User: The target is a sigma subunit of RNA polymerase from Paenibacillus, a type of protein that directs the polymerase to promoters. Where does this antibody Fv sit on it?

Target: MPDASNRSEHARVQSIVEQVQQGSTEAYSELIHIFQRRIYVYCHYLLGNNEEAEDAVQEVLVKGFYEIRRFRPGVSYSAWLYRIAYNHCMNVLKKRKRQRSIIQDYIFSYSSRIAGEVDHSDQIDQLLEQLKPEEKHILILKVIEQYTFDEMEAITGIRNVTLRKKYERIRKKLSSTKQKGGILHARSYGTTK

Starting VH and VL: VH: EVQLQQSGGELAKPGASVKMSCKSSGYTYTLFSEHWAKQAAGAGLEWIGYIYPYFGLAAYNAAFKGKATLAADKSSSTAYMAAAALTSEDSAVYYCARYSYDVLPYWGQGTTLTVSS VL: DVLMTQAPLTLPVSLGDQASISCRSSQAVLDSHGDDLLEWYLQKPGQSPALLIYKAFNRASGVPDRFSGSGSGTDFTLKISRVEAEDLGVYYCFQDYHVPFTFGGGTKLEIK

Computed backbone of the complex, before any changes:
């Protein structure tokens, strides 16, 4: 069953988007307020660097503003905005791949910070390092951001069926590591206290 | 470290206008919204509105719409609040604050406005 | 507009006492990620407000662990486990989920 607070926020966001599309551009400030931190956290998980994540969130929100008239209500505005963020972060990561040493330092630092939200161990860092950037992205969207696979398809451009298969492979990879090393159970992010 | 420096106190006559400033240092000025709040003598805090400097976009509490106008100058990292048609009810301390990731962690020292009777 | 109602309006304490301040919102301030967009600020005499707690539970950087926030939905509480002289002042809750954003009326923490 859909979460009532998600449906209420979705309707609120869609109403604001329509106001901006109709020329009430001041209303975009409400979308910035809703999404700025969420986009920052998303980009920070992918990029592992505060300055790059801040640059990314500004670029995403700017593009979201100037391209808002292109938004069509076949997907949620949040999914559309995260698609912009995904594309931006992938471009940043591709640029880093040509500068391999910098990328490795950021990925290691990011993994250590993620492990800090769970029982701390080097085994958790090793677990997250086994994941490719795409696999981290899928895990973040599904577990932390709690998107459905349909929403993730809109964000990533990867088909729902493929996302389900990739997610199952990630789960199996994490379970296999737990069996080998006695690693602490992975915990779901975004659970209520 | 982020610092907010507000302009000095103002003494104004009824019906006049004032413009007060809030200068930021220590952060990329345009990334975050700047908020304004009013505190009349012996009273609590009342939120006036915010502005996003990069976009020049503002939102207002309805109680201050038409009374207050927010603006930003990106080149000097300075935000402004103008207030028009002043009455004694506008006498208060006015604070600016920088919004950073869902909170207002940085506040200016306040600007005291006194509207004479 | 979301009305934020604080209680008590004045809280006299002795140093070392526990203090408890409530804030009730007229509407839920819970976002789609499960975060309550509710903050606590302290305004010490002659000073600007300072952030203590964000998202109902999280202490801001440099805030002592004697401060804790709790609650969800519409009912929130700030607790101070052992009041110190530097804790005296007016405490405000603030919601930044619904525009216009709104402060509570304040709770003055003072010495008996």
């Amino acid at each position: 069953m859909p979460d009532a607070s998600n449906r209420s926020e979705h309707a609120r966001v869609q109403s604001i988007v329509e106001q901006v599309q109709q020329g009430s551009t001041e209303a975009y400030s409400e979308l910035i307020h809703i999404f700025q931190r969420r986009i920052y956290v998303y980009c920070h998980y992918l990029l592992g660097n505060n300055e790059e994540a801040e640059d990314a969130v500004q670029e995403v929100l700017v593009k979201g503003f100037y391209e808002i008239r292109r938004f069509r209500p076949g997907v949620s505005y949040s999914a559309w905005l995260y698609r912009i963020a995904y594309n931006h972060c992938m471009n940043v990561l591709k640029k880093r791949k040509r500068q391999r040493s910098i990328i490795q330092d950021y990925i290691f630092s990011y993994s250590s910070r993620i492990a800090g939200e769970v029982d701390h161990s080097d085994q958790i860092d090793q677990l997250l390092e086994q994941l490719k950037p795409e696999e981290k992205h899928i895990l973040i969207l599904k577990v932390i951001e709690q998107y459905t696979f349909d929403e993730m398809e809109a964000i990533t451009g990867i088909r729902n069926v493929t996302l389900r298969k990739k997610y199952e492979r990630i789960r199996k990879k994490l379970s296999s590591t737990k069996q080998k090393g006695g690693i602490l159970h992975a915990r779901s992010y975004g659970t209520t206290k | 470290e982020v610092q907010l420096q507000q302009s000095g106190g103002e003494l104004a006559k009824p019906g006049a206008s004032v413009k007060m400033s809030c200068k930021s240092s220590g952060y990329t000025y345009t990334l975050f919204s700047e908020h304004w709040a009013k505190q009349a003598a012996g009273a609590g805090l009342e939120w006036i509105g915010y502005i996003y400097p990069y976009f020049g976009l503002a939102a207002y509490n309805a109680a201050f719409k038409g009374k207050a106008t927010l603006a930003a100058d990106k080149s000097s990292s300075t935000a402004y609040m103008a207030a028009a048609a002043l009455t004694s009810e506008d006498s208060a301390v006015y604070y600016c604050a920088r919004y950073s990731y869902d909170v207002l962690p940085y506040w200016g020292q306040g600007t005291t406005l006194t509207v004479s009777s | 507009d979301v009305l934020m109602t604080q209680a008590p309006l004045t809280l006299p304490v002795s140093l070392g006492d526990q203090a408890s301040i409530s804030c009730r919102s007229s509407q839920a301030v819970l976002d789609s990620h499960g975060d309550d967009l509710l903050e606590w600020y302290l305004q010490k005499p002659g000073q600007s407000p300072a952030l203590l707690i964000y998202k109902a539970f999280n202490r801001a950087s440099g805030v002592p662990d004697r401060f804790s926030g709790s609650g969800s939905g519409t009912d929130f509480t700030l607790k101070i486990s052992r009041v110190e002289a530097e804790d005296l002042g007016v405490y405000y809750c603030f919601q930044d989920y619904h525009v216009p954003f709104t402060f509570g009326g304040g709770t003055k923490l003072e010495i008996k």

Model: It sits on helices. VH covers a partly hydrophobic patch around Ile32, Leu61, Val62 and Phe65, while VL faces Glu9, Arg12, His33 and Arg38. Numbering is sequential along each chain, and residues without VH or VL are the target's. All structures and outcomes here are computed, not measured, so real binding may differ.

User: What happens with VL H33Q and H98L?

Model: Predicted affinity rises, and this mutant becomes the parent. In CDR-L1, VL Gln33 stays against Arg38 but lacks the histidine's hydrogen bond to Glu145. In CDR-L3, VL Leu98 reaches Arg12, where histidine made no lasting contact. Leucine can lie along an arginine's aliphatic stem, which may offset VL Tyr97 losing its hydrogen bonds to Glu9 and Arg12, but neither substitution is tested alone.

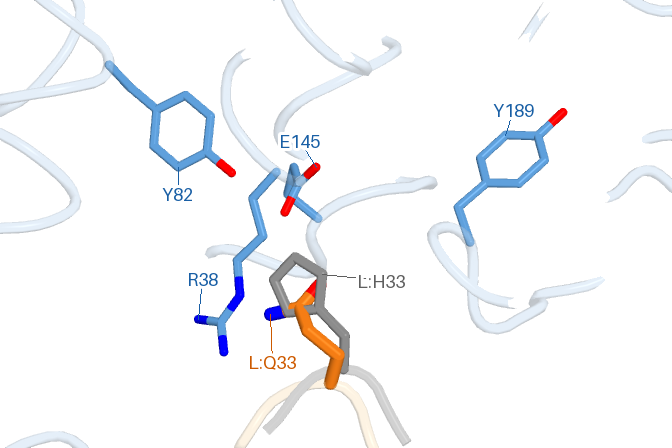
VL H33Q, with the old side chain gray, the new one orange, and target Arg38, Tyr82, Glu145 and Tyr189 blue. Here and below, any dashes link polar atoms that lie close in one sampled model; the description keeps to bonds found in a majority of the models.

User: And VH T28I with L57I?

Model: The pair is predicted to impair binding, so the parent stays. VH Ile28 in CDR-H1 loses threonine's faint touch on Glu54. VH Ile57 in CDR-H2 keeps Glu26 but trades Tyr28 for Thr25, Ser29 and Phe65. The hydrogen bond from VH Thr30 to Gln58 also disappears, leaving several possible causes.

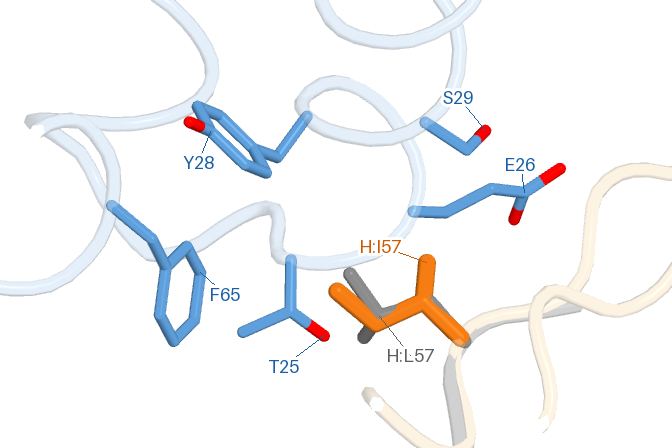
VH L57I with target Thr25, Glu26, Tyr28, Ser29 and Phe65.

User: What does VL V99T do?

Model: Computed binding goes down. VL Val99 in CDR-L3 rests against Glu30, and threonine does not hold that contact. Their shapes are similar, so the spot probably prefers a methyl to a hydroxyl.

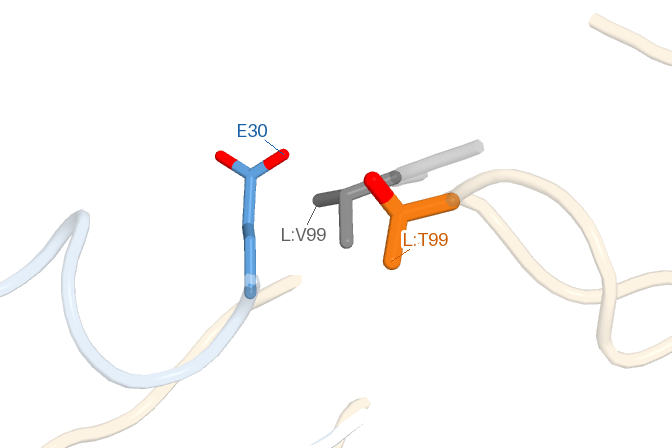
VL V99T with target Glu30.

User: How about VH Y52I and Y54S?

Model: Predicted affinity falls sharply. In CDR-H2, VH Ile52 still meets Ser29 and Ile32 but cannot replace tyrosine's hydrogen bond to the His33 backbone. VH Ser54 only grazes Gln58, where the ring covered Gln58 and Val62, and VH Thr30 loses its bond to Gln58. Removing both rings probably costs much buried surface.

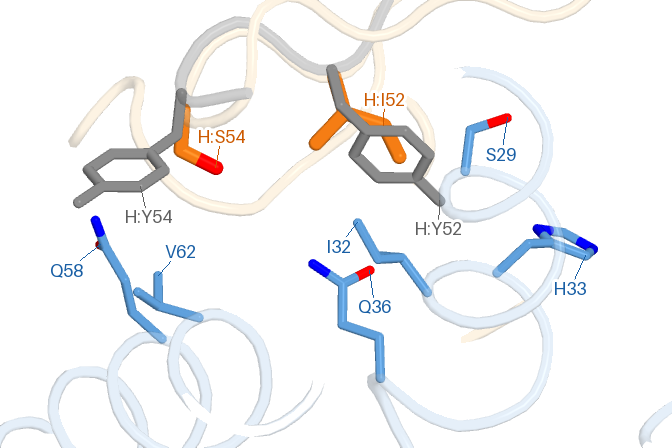
VH Y52I and Y54S with target Ser29, Ile32, His33, Gln36, Gln58 and Val62.

User: What if VH L57I comes with VL D31N?

Model: The calculation disfavors this mutant. VH Ile57 again leaves Tyr28. In CDR-L1, VL Asp31 has a salt bridge to Arg38 and a backbone hydrogen bond to Ser5, whereas neutral asparagine only brushes those residues and Glu9. The lost charge may matter, though its share is unknown.

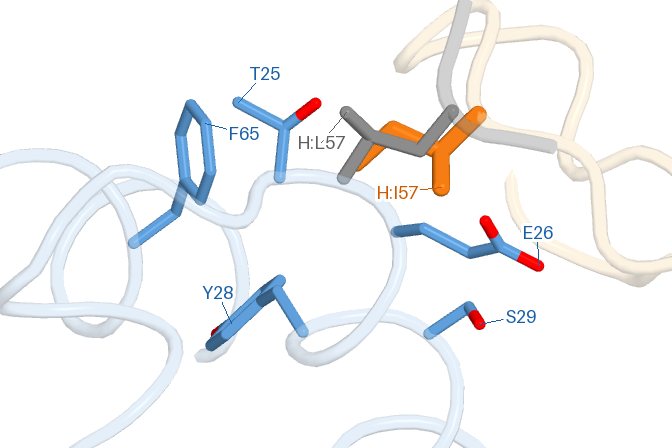
VH L57I with target Thr25, Glu26, Tyr28, Ser29 and Phe65.

User: And VH A58P with VL S32N?

Model: Computed binding drops steeply. Proline, which has no amide hydrogen, loses VH Ala58's backbone hydrogen bond to Glu26, though it touches that residue and bonds to Ser29. VL Asn32 keeps serine's partners, Asn6, Glu9 and Arg38, but loses the backbone bond to Glu9. VL Asp31 loses its salt bridge and VL Asp96 its packing against His33, so either loop could be responsible.

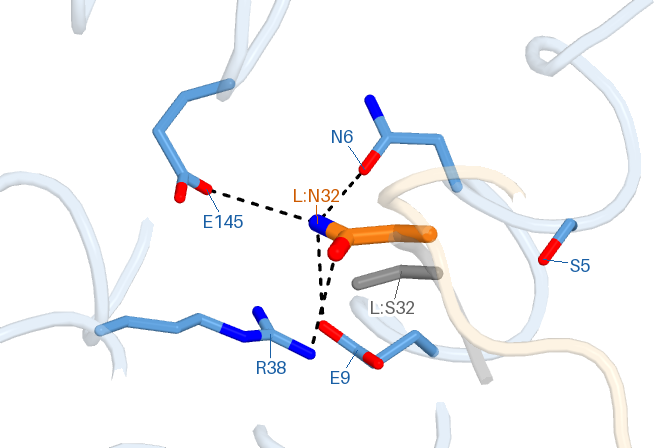
VL S32N with target Ser5, Asn6, Glu9, Arg38 and Glu145.

User: What about VL Q33Y and R59Q?

Model: They are computed to be unfavorable. VL Tyr33 keeps Arg38 and adds packing and a hydrogen bond with Glu145, while VL position 59 in CDR-L2 stays clear of the target. VL Asp96 no longer lies against His33, but the contacts give no clear explanation.

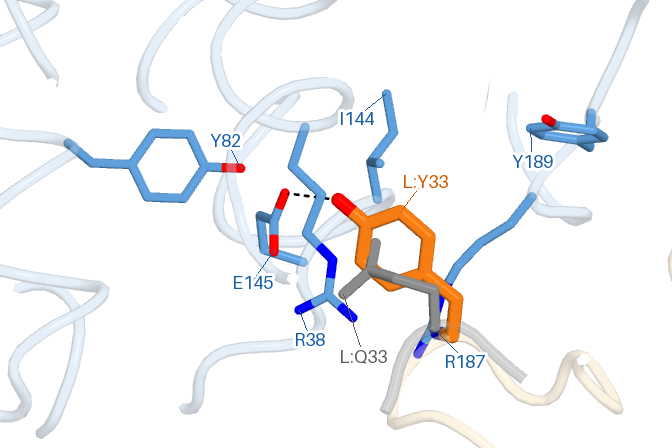
VL Q33Y with target Arg38, Tyr82, Ile144, Glu145, Arg187 and Tyr189.

User: How do VH A58L and A59P fare?

Model: Predicted affinity falls. VH Leu58 reaches Thr25 and Phe65 but gives up the backbone bond to Glu26. VH Pro59 skims Glu26, where alanine skimmed Ser29. Both mutants at VH position 58 lose that bond, suggesting it is useful, though each carries another substitution.

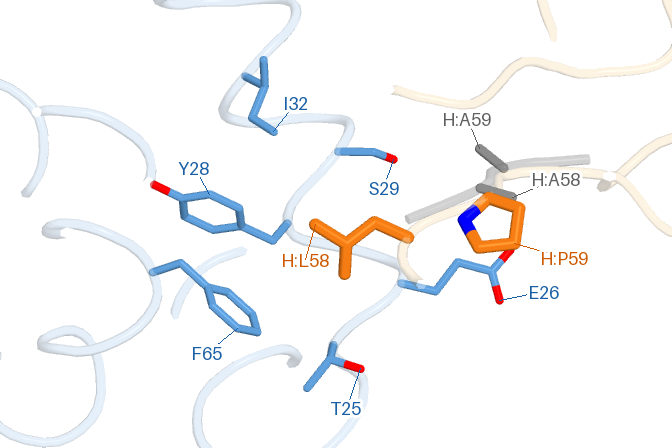
VH A58L and A59P, with the old binder overlaid on the new pose, beside target Thr25, Glu26, Tyr28, Ser29, Ile32 and Phe65.

User: And VH L57I alone?

Model: It is predicted to impair binding. Isoleucine again exchanges Tyr28 for Thr25 and Ser29, and nearby VH Phe55 comes off Phe65. Leucine branches farther from the backbone, which probably fits this surface better. This substitution may therefore account for part of both earlier losses involving it.

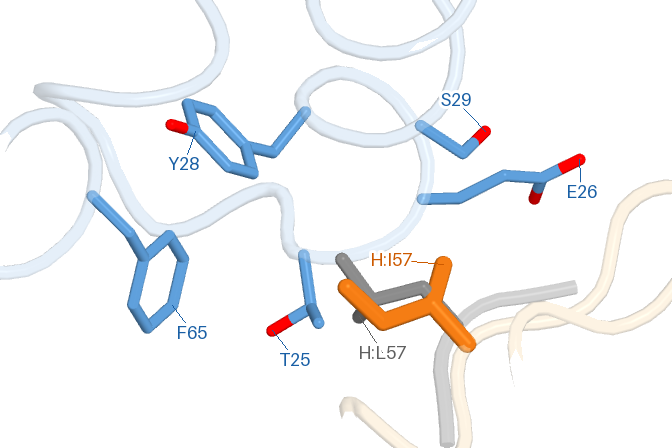
VH L57I with target Thr25, Glu26, Tyr28, Ser29 and Phe65.

User: What does VH T30K do?

Model: Computed binding goes up, making this the new parent. Threonine's hydrogen bond to Gln58 gives way to a glancing contact, but neighboring VH Tyr29 now hydrogen-bonds to Gln36 and presses against Gln36 and Glu54. The benefit seems indirect, with lysine letting CDR-H1 settle differently.

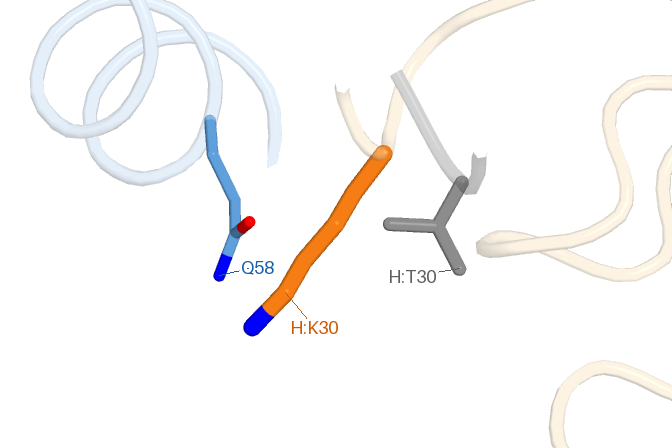
VH T30K with target Gln58.

User: How about VH L57G with VL H98L's leucine changed too, as L98V?

Model: This mutant is strongly disfavored by the calculation. VH Gly57 makes a backbone bond to Ser29 but has no side chain to cover Glu26 and Tyr28, and the shorter VL Val98 loses Arg12. The Fv shifts, and VH Tyr50 loses its hydrogen bond to Ser29. Both leucines plausibly help hold it in place.

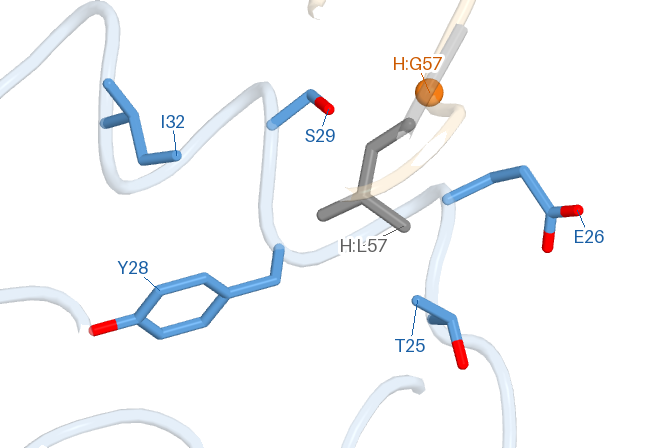
VH L57G with target Thr25, Glu26, Tyr28, Ser29 and Ile32.

User: And VH E34M with Y101H?

Model: They are predicted to improve binding and are carried into the parent. VH position 34 has no lasting target contact either way. In CDR-H3, VH Tyr101 lies against Arg37 and Tyr40 and hydrogen-bonds to Glu54. Histidine keeps Tyr40 and that bond, packs against Gln36 and Glu54, and adds backbone bonds to Gln36 and Arg37.

VH Val103 replaces VH Asp102 against Arg37, and VL Asp96 gains a hydrogen bond to His33, though VH Phe55 leaves Tyr28 and Leu61. The smaller ring may let the loop sit closer, but methionine could contribute from within the Fv.

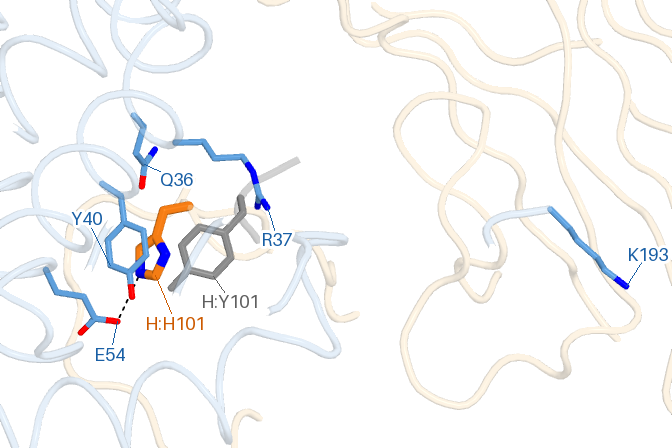
VH Y101H with target Gln36, Arg37, Tyr40, Glu54 and Lys193.

User: What happens with VH Y29T and VL S61I?

Model: Predicted affinity falls a long way. VH Tyr29 spans Gln36, Glu54, Val57 and Gln58, whereas threonine reaches only Glu54. VL Ile61 in CDR-L2 newly touches Gly116. The Fv shifts, and although VH Leu31 and VH Phe55 gain hydrophobic contacts, VH His101 loses its hydrogen bonds. Either substitution could drive the shift.

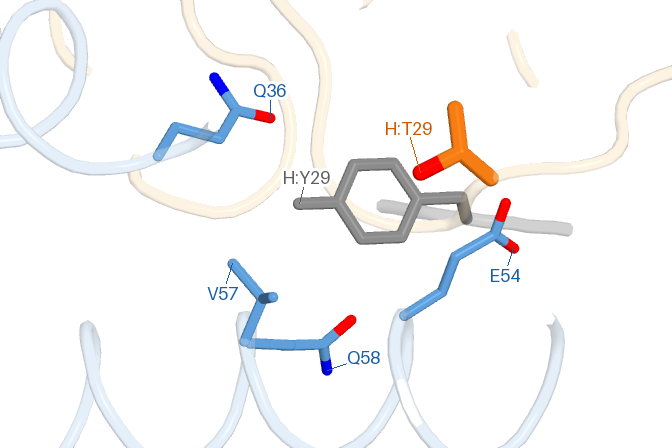
VH Y29T with target Gln36, Glu54, Val57 and Gln58.

User: And VH Y29K with S100D?

Model: Computed binding is essentially unchanged, and the parent stays. VH Lys29 also reaches only Glu54, but forms a salt bridge with it. VH Asp100 loses serine's light touch on Gln36, VH His101 loses its backbone bond there, and nearby packing rearranges. The charge pair may compensate for the missing ring, as threonine could not.

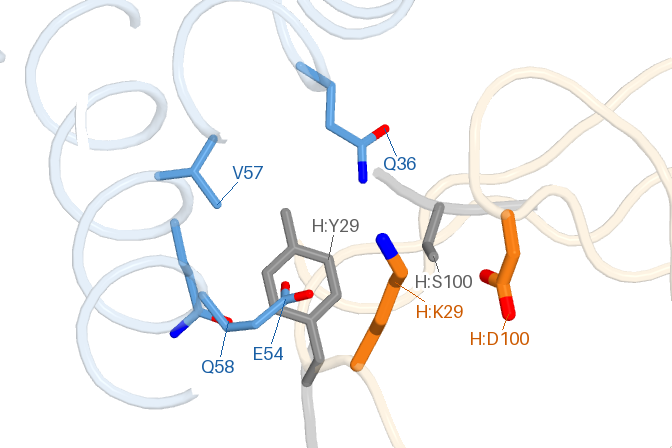
VH Y29K and S100D with target Gln36, Glu54, Val57 and Gln58.

User: What about VH D102Y with VL N58T?

Model: The combination is computed to be unfavorable. VH Tyr102 lies against Arg37, which aspartate only grazes, and VH Tyr99 gains His33. VL position 58 stays off the target. However, VH His101 loses its backbone bond to Arg37, and VH Leu57 and VH Ala58 let go of Glu26. The added bulk may unsettle the fit.

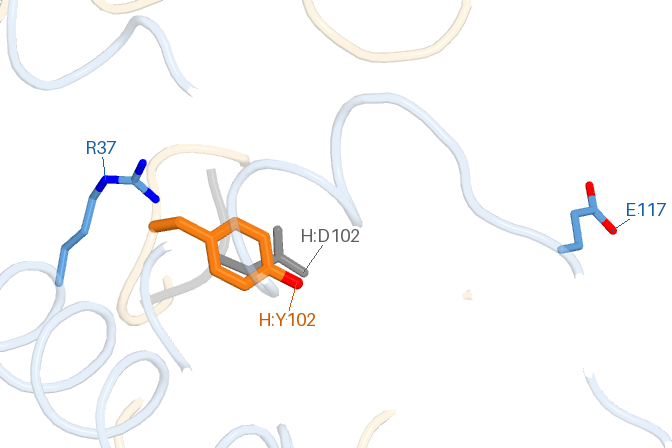
VH D102Y with target Arg37 and Glu117.

User: Which design comes out best?

Model: The last parent, carrying VH T30K, E34M and Y101H with VL H33Q and H98L. Its predicted binding is far better than the starting design's, and its interface is modelled with confidence. There, VH Lys30 has a backbone bond to Gln58, and VL Gln33 hydrogen-bonds to Glu145.

Final VH and VL: VH: EVQLQQSGGELAKPGASVKMSCKSSGYTYKLFSMHWAKQAAGAGLEWIGYIYPYFGLAAYNAAFKGKATLAADKSSSTAYMAAAALTSEDSAVYYCARYSHDVLPYWGQGTTLTVSS VL: DVLMTQAPLTLPVSLGDQASISCRSSQAVLDSQGDDLLEWYLQKPGQSPALLIYKAFNRASGVPDRFSGSGSGTDFTLKISRVEAEDLGVYYCFQDYLVPFTFGGGTKLEIK

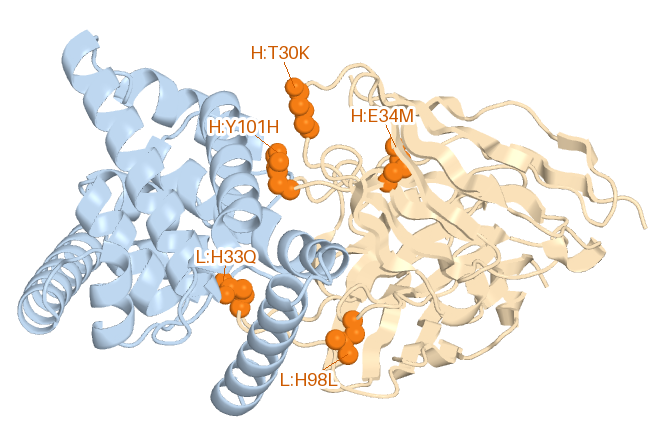
The final complex, with the target pale blue, the binder pale orange, and side chains that differ from the start as orange spheres.

User: So what does this target want from a binder?

Model: The predictions favor aromatic CDR-H2 residues, VH Tyr50, Tyr52, Tyr54 and Phe55, over Ser29, Ile32, Val62 and Phe65, with VH Leu57 against Tyr28 and VH Ala58's backbone bonded to Glu26. Around Gln36 and Glu54, they favor VH His101 and a long side chain at VH position 29, tyrosine or perhaps lysine, beside VH Lys30. On VL, they favor Asp31 and Ser32 at Arg38 and Glu9, Asp96 at His33, and nonpolar Leu98 and Val99 against Arg12 and Glu30.

The clearest substitutions to avoid are VH L57I and VL V99T, each disfavored alone. Paired substitutions also argue against shrinking the CDR-H2 rings or the two leucines, placing proline at VH position 58 or 59, and adding bulk at the cost of existing backbone hydrogen bonds.